# Nanobody substitutions against a DNA polymerase beta-like N-terminal domain

The target is a bacterial DNA polymerase beta-like N-terminal domain-containing protein, and the sequence used may be a single domain of it.

Target sequence: MKNSEIAKVFQDIADLLELKGENLFKIRAYQKAARSIEYLPVEVEQLLAENRLKEVPGVGEAITKKLTELLTTGHLDYYEKLKAEFPERKL

Starting nanobody (VHH), numbered sequentially like the target: QVQLVESGGGLVQAGGSLRLSCAASGFTISNYLMAWYRQAPGKQRELVAAIATGGETDYADFVKGRFTISRGNAKNTVYLQMNSLSVEDTAVYYCATWSEDDLSDGPHYWGQGTQVTVSS

Predicted starting complex, target first:
């Protein structure tokens, strides 16, 4: 999975949280992670394999868990559940 | 051990005011994002207001201009001043915070809540 595709998932999460009315600081946490991943000079999968995901700015424990799920299963349950709350909205 | 205890709820007539307090122990509130959430019967818990460590605030759209979140660092307490209350503000109000600097998950700690009931 390319860094740009992963970054889009996290930007989409930020956009859905904004629609849901979540607090701004949580929304910004996902925006920061998406931007950091987008500009990362190394593939995220390589950092996962080396246990170095927390070196990425904006990637803490919770986002590390989400990245691990997305990259190992091709699916992120948190993202799919958020999308299901907004069925009229398409990516 | 992190504890959050809300107080100041009660019965108030529409148009009235209440000030909620959230006394914190086991941590220093100035170092953490603090928030108020509410839950009315049969509804999902929703953000009311949040205050960041640097003092920046965020308010839900329904609150605009009526409520003010603040912190009293000397008392390790977060406040919610609620003015111009209406029946639609009737809910249990919860104080909340995060266990870490990772704001992408949580809130992780919740108070027990304080009931606010607005009568017409």
């Amino acid at each position: 999975m390319k860094n740009s595709e992963i970054a889009k998932v996290f930007q989409d999460i930020a956009d859905l949280l904004e629609l849901k009315g979540e607090n701004l600081f949580k929304i910004r946490a996902y925006q920061k992670a998406a931007r950091s991943i987008e500009y990362l000079p190394v593939e995220v999968e390589q950092l996962l394999a080396e246990n170095r995901l927390k070196e990425v700015p904006g990637v803490g424990e919770a986002i590390t868990k989400k990245l691990t799920e997305l990259l190992t299963t091709g699916h992120l349950d948190y993202y799919e559940k958020l999308k299901a709350e907004f069925p009229e909205r398409k990516l | 051990q992190v504890q959050l205890v809300e107080s100041g709820g009660g019965l108030v007539q529409a148009g009235g005011s209440l000030r909620l307090s959230c006394a914190a122990s086991g941590f220093t509130i100035s170092n953490y994002l603090m928030a108020w959430y509410r839950q009315a019967p049969g509804k999902q818990r929703e953000l009311v207001a949040a205050i960041a460590t640097g003092g920046e605030t965020d308010y839900a759209d329904f609150v605009k201009g009526r409520f003010t979140i603040s912190r009293g660092n000397a008392k390790n307490t977060v406040y919610l001043q609620m003015n111009s209350l209406s029946v639609e503000d009737t809910a249990v109000y919860y104080c909340a915070t995060w266990s870490e600097d990772d704001l992408s998950d949580g809130p992780h700690y919740w108070g027990q809540g304080t009931q606010v009931t607005v009568s017409s």

The site comprises target helix residues K20, L24, F25, K26, R28, A29, Y30, E61, A62, I63, K66 and E85, and loop residues G21, E22, N23 and G60. All structures and outcomes here are computed rather than measured.

In the starting model, binder L33 (CDR1) and A50, A52, E56 and D58 (CDR2) gather around target F25. Framework Y37 and L47 meet the target's E22–N23 loop, while CDR3 reaches target K26, Y30, A62 and I63. Each mutant alters the working design, the best binder design so far.

## 1. W98->T/L103->A

The CDR3 mutant W98->T/L103->A comes out behind in the prediction. T98 loses the tryptophan's faint contact with target N23, while A103, like leucine, only grazes target F25, K26 and A29. Binder D105 gains a salt bridge to target K66, which apparently does not compensate for trimming these side chains.

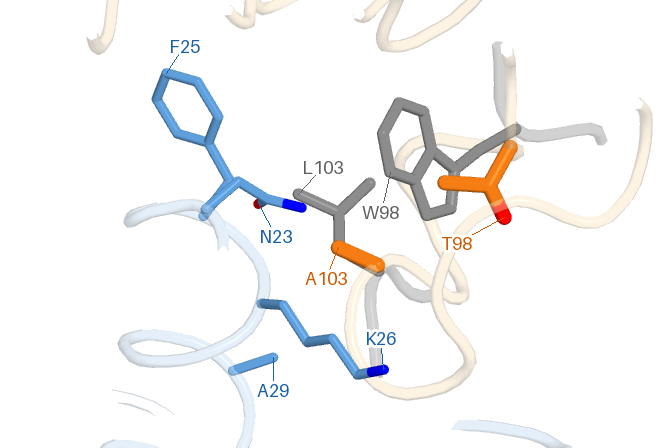
W98->T/L103->A near target N23, F25, K26 and A29, with old side chains gray, new ones orange and target residues blue. The close-ups each come from a single predicted structure, whose polar contacts are dashed; the description keeps to bonds found in a majority of the models.

## 2. L33->M/D102->M/L103->K

L33->M/D102->M/L103->K falls far behind, and the complex cannot be modelled reliably. Previously, binder L33 lies against target F25 and binder D102 against target A62. Lysine at 103 could place like charge near target K26, but this is conjecture.

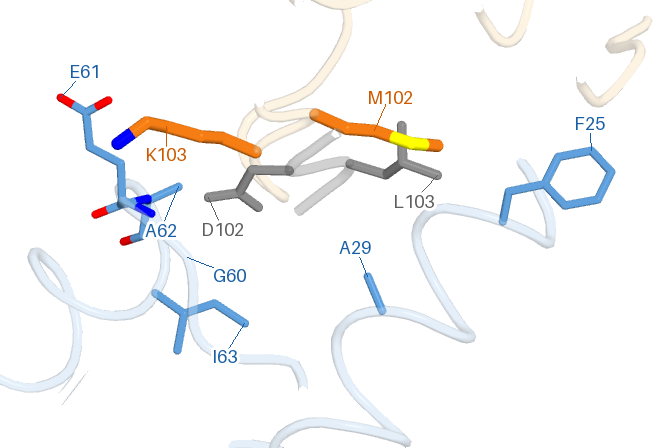
D102->M/L103->K overlaid on the earlier pose, with target F25, A29 and G60–I63.

## 3. A50->M/W98->L/D102->H

The prediction puts A50->M/W98->L/D102->H far behind, with no dependable binding arrangement. Binder A50 sits directly against target F25, so methionine may disturb that fit, though either CDR3 substitution could also be responsible.

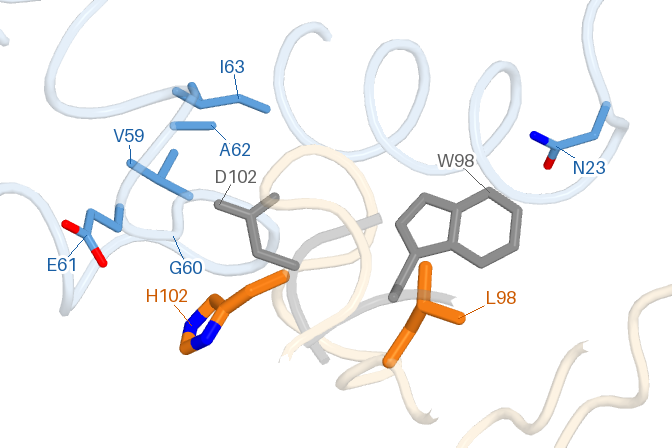
W98->L/D102->H with target N23 and V59–I63.

## 4. A52->S/E56->M/D105->T

A52->S/E56->M/D105->T trails by a wide margin, and its placement is uncertain. Methionine cannot reproduce the salt bridge from binder E56 to target R28, and serine adds polarity where binder A52 meets the target F25 ring.

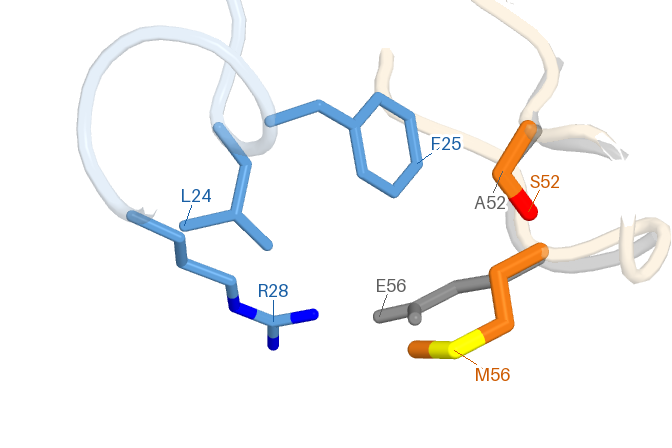
A52->S/E56->M with target L24, F25 and R28.

## 5. A52->M/D102->W

With A52->M/D102->W, the mutant comes out far behind and yields no trustworthy complex. The original side chains already touch target F25 and A62, respectively, so larger ones may not fit.

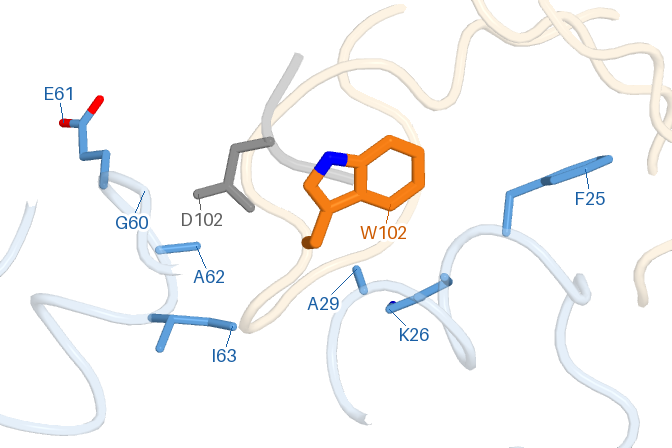
D102->W overlaid on the earlier pose, with target F25, K26, A29 and G60–I63.

## 6. L33->V/D58->E

L33->V/D58->E lands far behind, without a reliable pose. Both original residues contact target F25, and binder D58 also hydrogen-bonds to the target L24 backbone. Each substitution preserves chemistry but changes reach, suggesting that length matters at one or both positions.

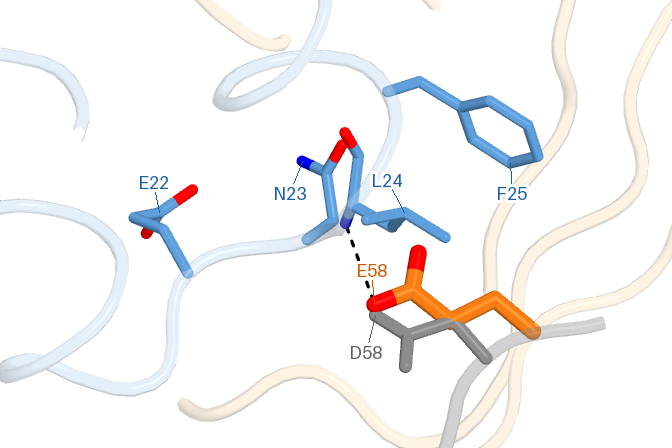
D58->E with target E22, N23, L24 and F25.

## 7. A52->Y/D102->R

A52->Y/D102->R is far behind in the prediction, with its placement unresolved. As in mutant 5, bulky residues replace compact ones facing target F25 and A62, so crowding is again plausible.

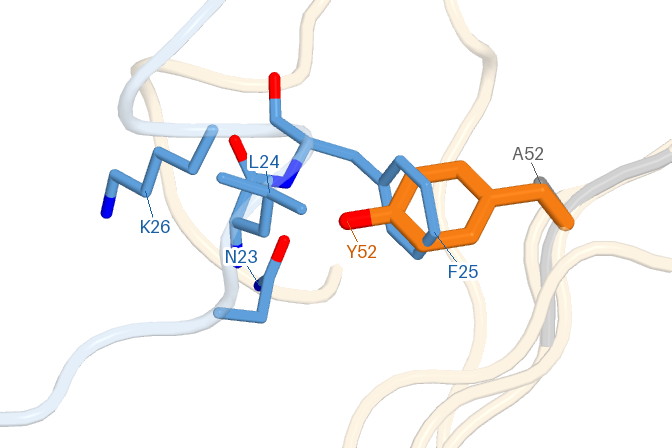
A52->Y overlaid on the earlier pose, with target N23–K26.

## 8. A50->H/T57->I/D105->I

A50->H/T57->I/D105->I also finishes far behind, and no convincing complex emerges. Histidine adds a polar ring beside target F25, which binder T57 only brushes, and isoleucine replaces the aspartate against target A62. These effects cannot be separated.

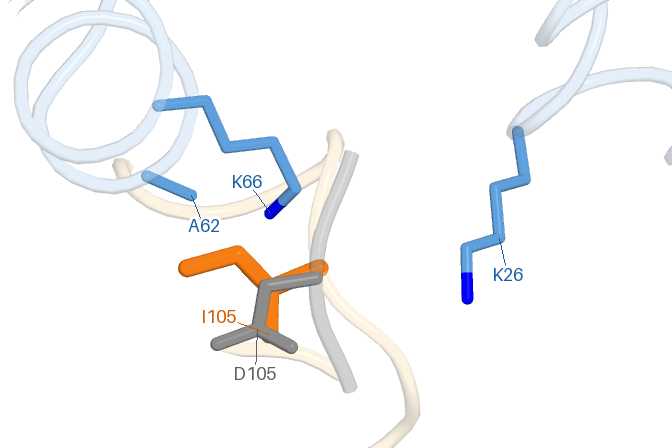
D105->I overlaid on the earlier pose, with target K26, A62 and K66.

## 9. D105->A/G106->A

D105->A/G106->A comes out ahead in the prediction and becomes the working design. The CDR3 backbone hydrogen bond to target K26 moves from position 106 to 105. Binder A105 gives up the packing against target A62, and A106 only grazes target K26. Alanine restricts the backbone more than glycine does and may help settle the loop, but neither substitution is tested alone.

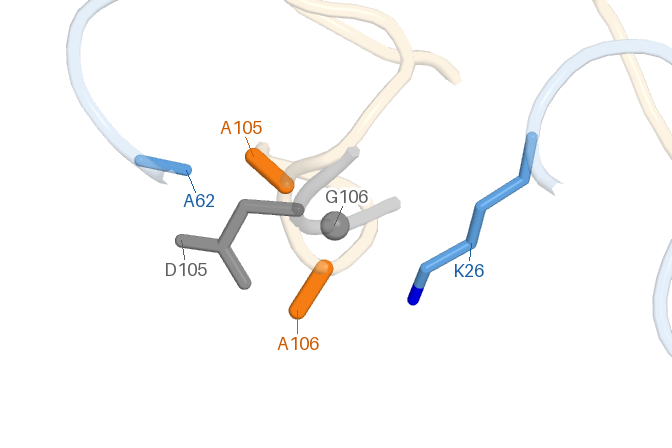
D105->A/G106->A with target K26 and A62.

## 10. T28->S/W98->F/S104->A

T28->S/W98->F/S104->A moves ahead, and all three substitutions are carried forward. Binder A104 keeps serine's backbone hydrogen bond to target Y30 and its packing against target Y30 and I63, so the hydroxyl appears dispensable. Binder F98 lightly touches target K26 as well as N23, and binder D102 gains contact with target E61. Position 28 in CDR1 makes no lasting contact either way. Alanine may better suit its largely nonpolar neighbors, though the gain belongs to the set.

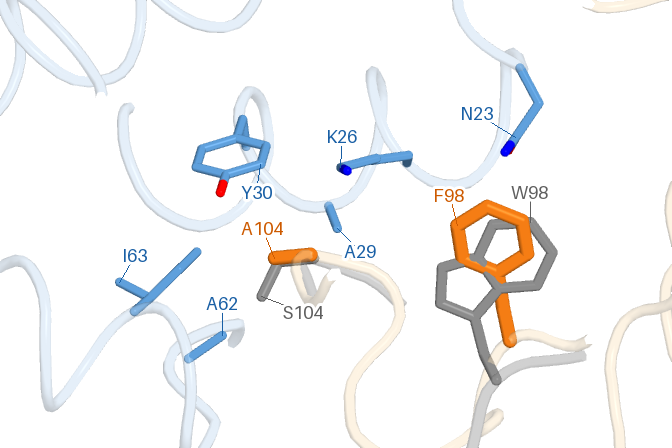
W98->F/S104->A with target N23, K26, Y30 and I63.

## 11. F98->L/L103->I

F98->L/L103->I drops far behind the new working design. Binder I103 packs against target F25, K26 and A29, which leucine only skims. However, L98 loses the light contact with target K26, and framework Y37 stops packing against target E22. Closer contact in CDR3 may come at the expense of fit elsewhere.

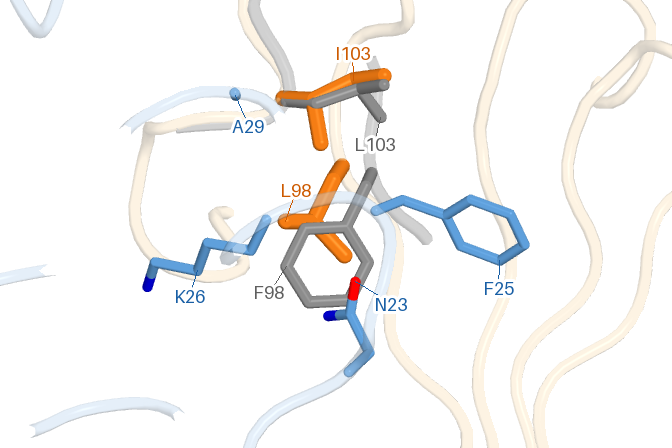
F98->L/L103->I with target N23, F25, K26 and A29.

## 12. F98->S/D102->N/A104->Y

The prediction leaves F98->S/D102->N/A104->Y far behind, with no credible pose. Tyrosine may be too large for alanine's place against target Y30 and I63. The mutant also removes the ring at 98 and the charge of binder D102, which in the working design hydrogen-bonds to the target A62 backbone.

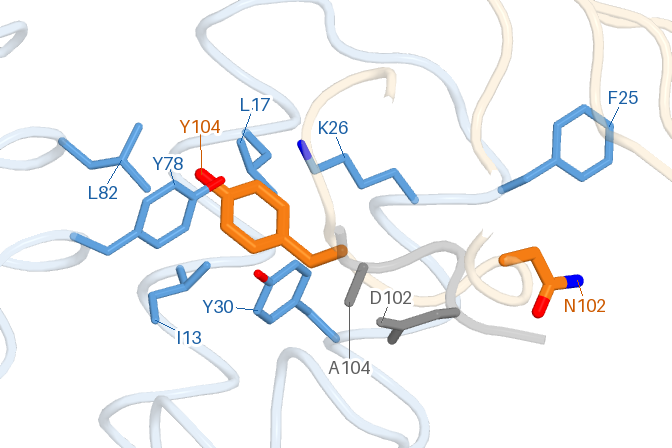
D102->N/A104->Y overlaid on the earlier pose, with target residues including L17, K26, Y30 and Y78.

## 13. E56->Q/F98->I/L103->F

E56->Q/F98->I/L103->F comes out far behind. Neutral Q56 still lies against target F25 but loses the salt bridge to target R28. Binder F103 now packs against target F25 while binder A50 no longer does, and binder D102 loses its packing with target E61. The missing charge pair is one plausible cause among these changes.

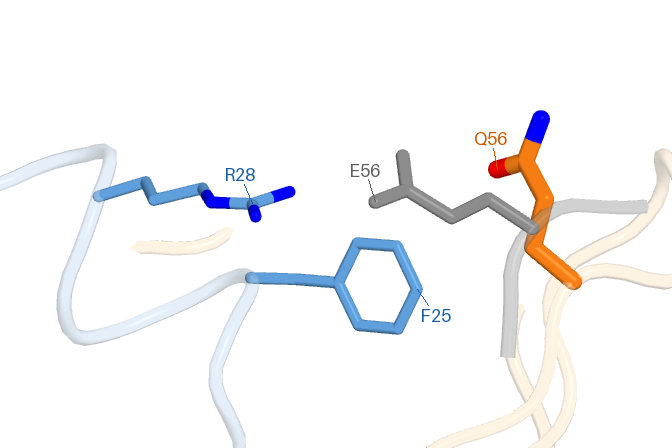
E56->Q with target F25 and R28.

## 14. A50->M/T57->W/A104->L

A50->M/T57->W/A104->L ends up a long way behind. Binder M50 extends to target N23, and L104 to target K26 and A29, while binder D58 and D102 gain hydrogen bonds. Yet position 104 loses its backbone bond to target Y30, and framework Y37 loses its bonds to target E22 and N23. The added bulk appears to displace more useful contacts than it creates.

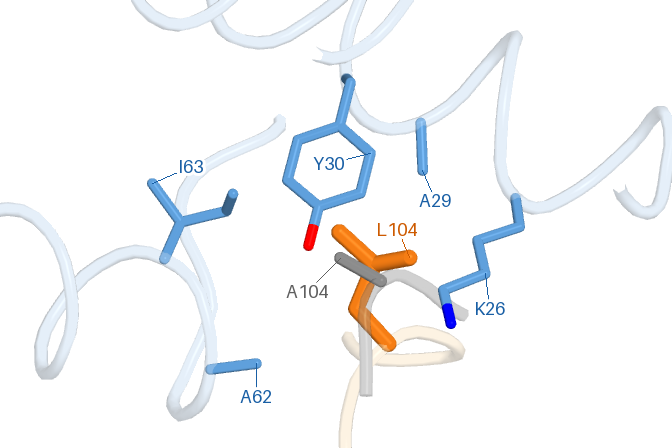
A104->L with target K26, A29, Y30, A62 and I63.

## 15. A104->M/A106->W

A104->M/A106->W falls far behind in the prediction. Binder M104 still meets target I63 but loses both packing and the backbone hydrogen bond with target Y30, while W106 finds no stable partner. Larger side chains may push this stretch of CDR3 out of position.

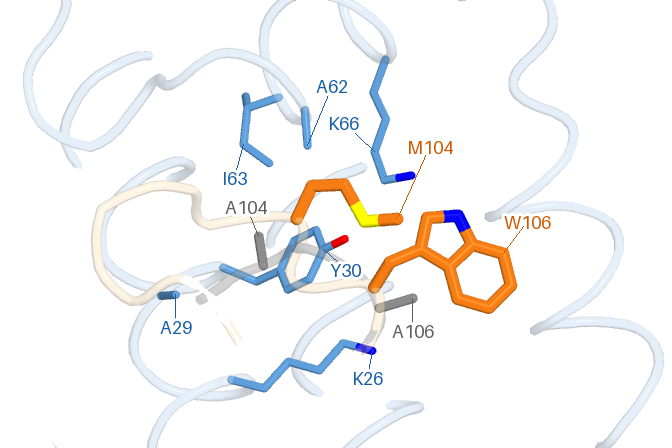
A104->M/A106->W with target K26, Y30, I63 and K66.

## 16. L33->Y/F98->L/D102->R

L33->Y/F98->L/D102->R ranks far behind and cannot be placed with confidence. Tyrosine may crowd target F25. Arginine at 102 could in principle pair with target E61, but no benefit is evident in this combination.

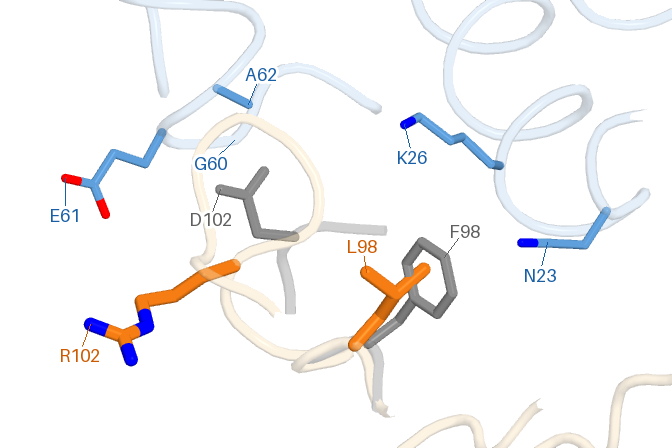
F98->L/D102->R overlaid on the earlier pose, with target N23, K26 and G60–A62.

## 17. E56->D/L103->N/A106->D

E56->D/L103->N/A106->D comes out behind. Binder D106 forms a salt bridge with target K26, and N103 rests against target F25. However, D56 loses the bridge to target R28, probably because aspartate is too short, and binder D102 stops packing against target E61 and A62.

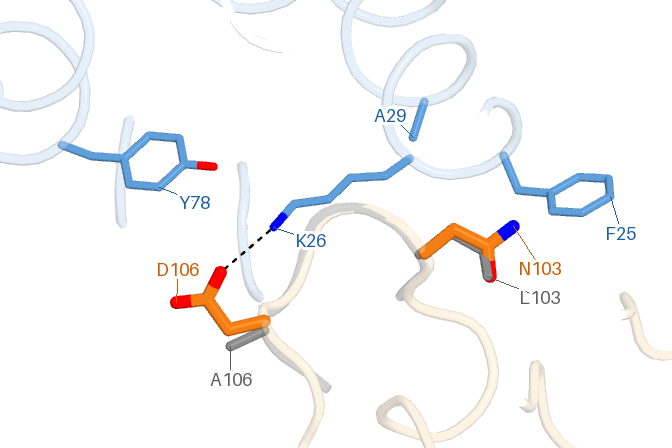
L103->N/A106->D with target F25, K26, A29 and Y78.

## 18. S28->T/A104->F/A106->P

The prediction places S28->T/A104->F/A106->P far behind. Binder F104 spreads across target A29, Y30, A33 and I63, and its backbone hydrogen bond switches from target Y30 to K66. Binder L103 packs more closely, D102 loses its packing with target E61, and neither T28 nor P106 holds a contact. Broader packing seems not to repay the rearrangement of CDR3.

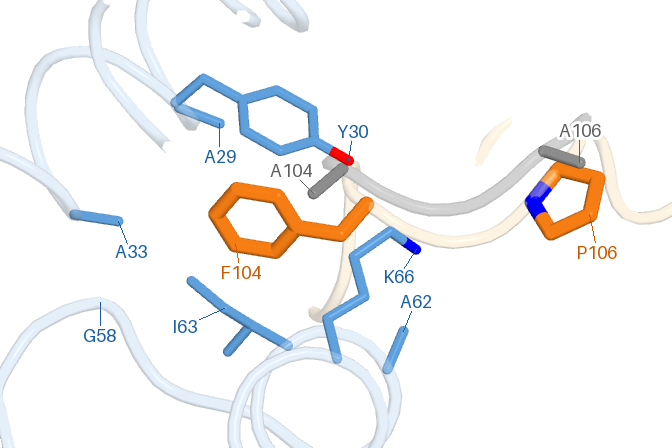
A104->F/A106->P with target A29, Y30, A33, I63 and K66.

## 19. G54->D/S99->D/E100->M

G54->D/S99->D/E100->M comes out ahead and becomes the working design. Position 54 in CDR2 and positions 99 and 100 in CDR3 have no persistent target contact before or after, so contacts do not explain the gain. Altered loop shape or overall charge might contribute.

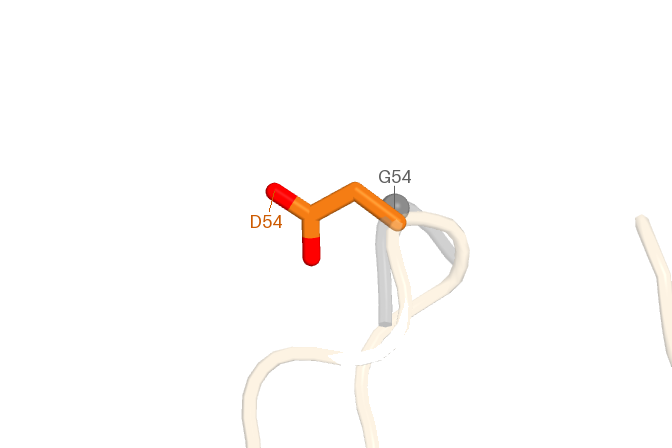
G54->D, with no target residue near enough to draw.

## The resulting design

Mutant 19 is the best overall, far ahead of the start in the prediction and with a confidently modelled interface. It carries T28->S/G54->D/W98->F/S99->D/E100->M/S104->A/D105->A/G106->A.

Final sequence: QVQLVESGGGLVQAGGSLRLSCAASGFSISNYLMAWYRQAPGKQRELVAAIATDGETDYADFVKGRFTISRGNAKNTVYLQMNSLSVEDTAVYYCATFDMDDLAAAPHYWGQGTQVTVSS

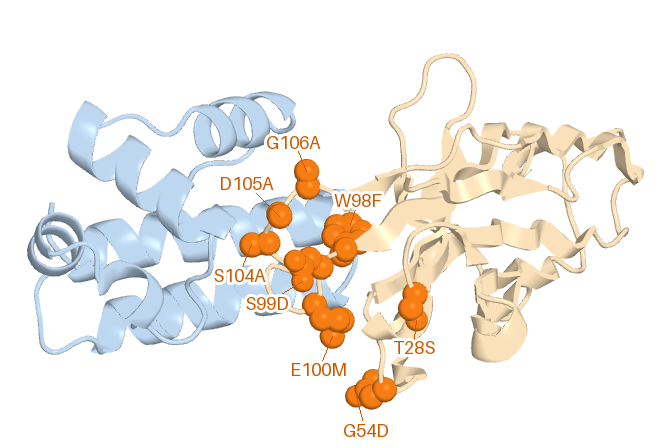
The final complex, with the target pale blue, the binder pale orange and side chains that differ from the start as orange spheres.

## What the target favors

Every mutant combines substitutions, so preferences at single positions are inferences. Around target F25, the predictions favor a compact nonpolar surface of binder L33, A50 and A52. Beside it, binder E56 has both the charge and the length to reach target R28, and binder D58 hydrogen-bonds to the target L24 backbone. Framework Y37 bonds to target E22 and N23, while L47 packs against the latter.

In CDR3, the predictions favor aspartate at 102 against target A62, despite the like charge of nearby target E61. They favor a small residue at 104, whose backbone bonds to target Y30 while its side chain meets target Y30 and I63. The best design supports these with F98, L103 and alanines at 105 and 106.

The predictions disfavor combinations that enlarge binder positions 50, 52, 102 or 104, remove the aromatic ring at 98, or break the salt bridge to target R28. Preserving the existing polar contacts and close fit is expected to serve binding better than adding bulk.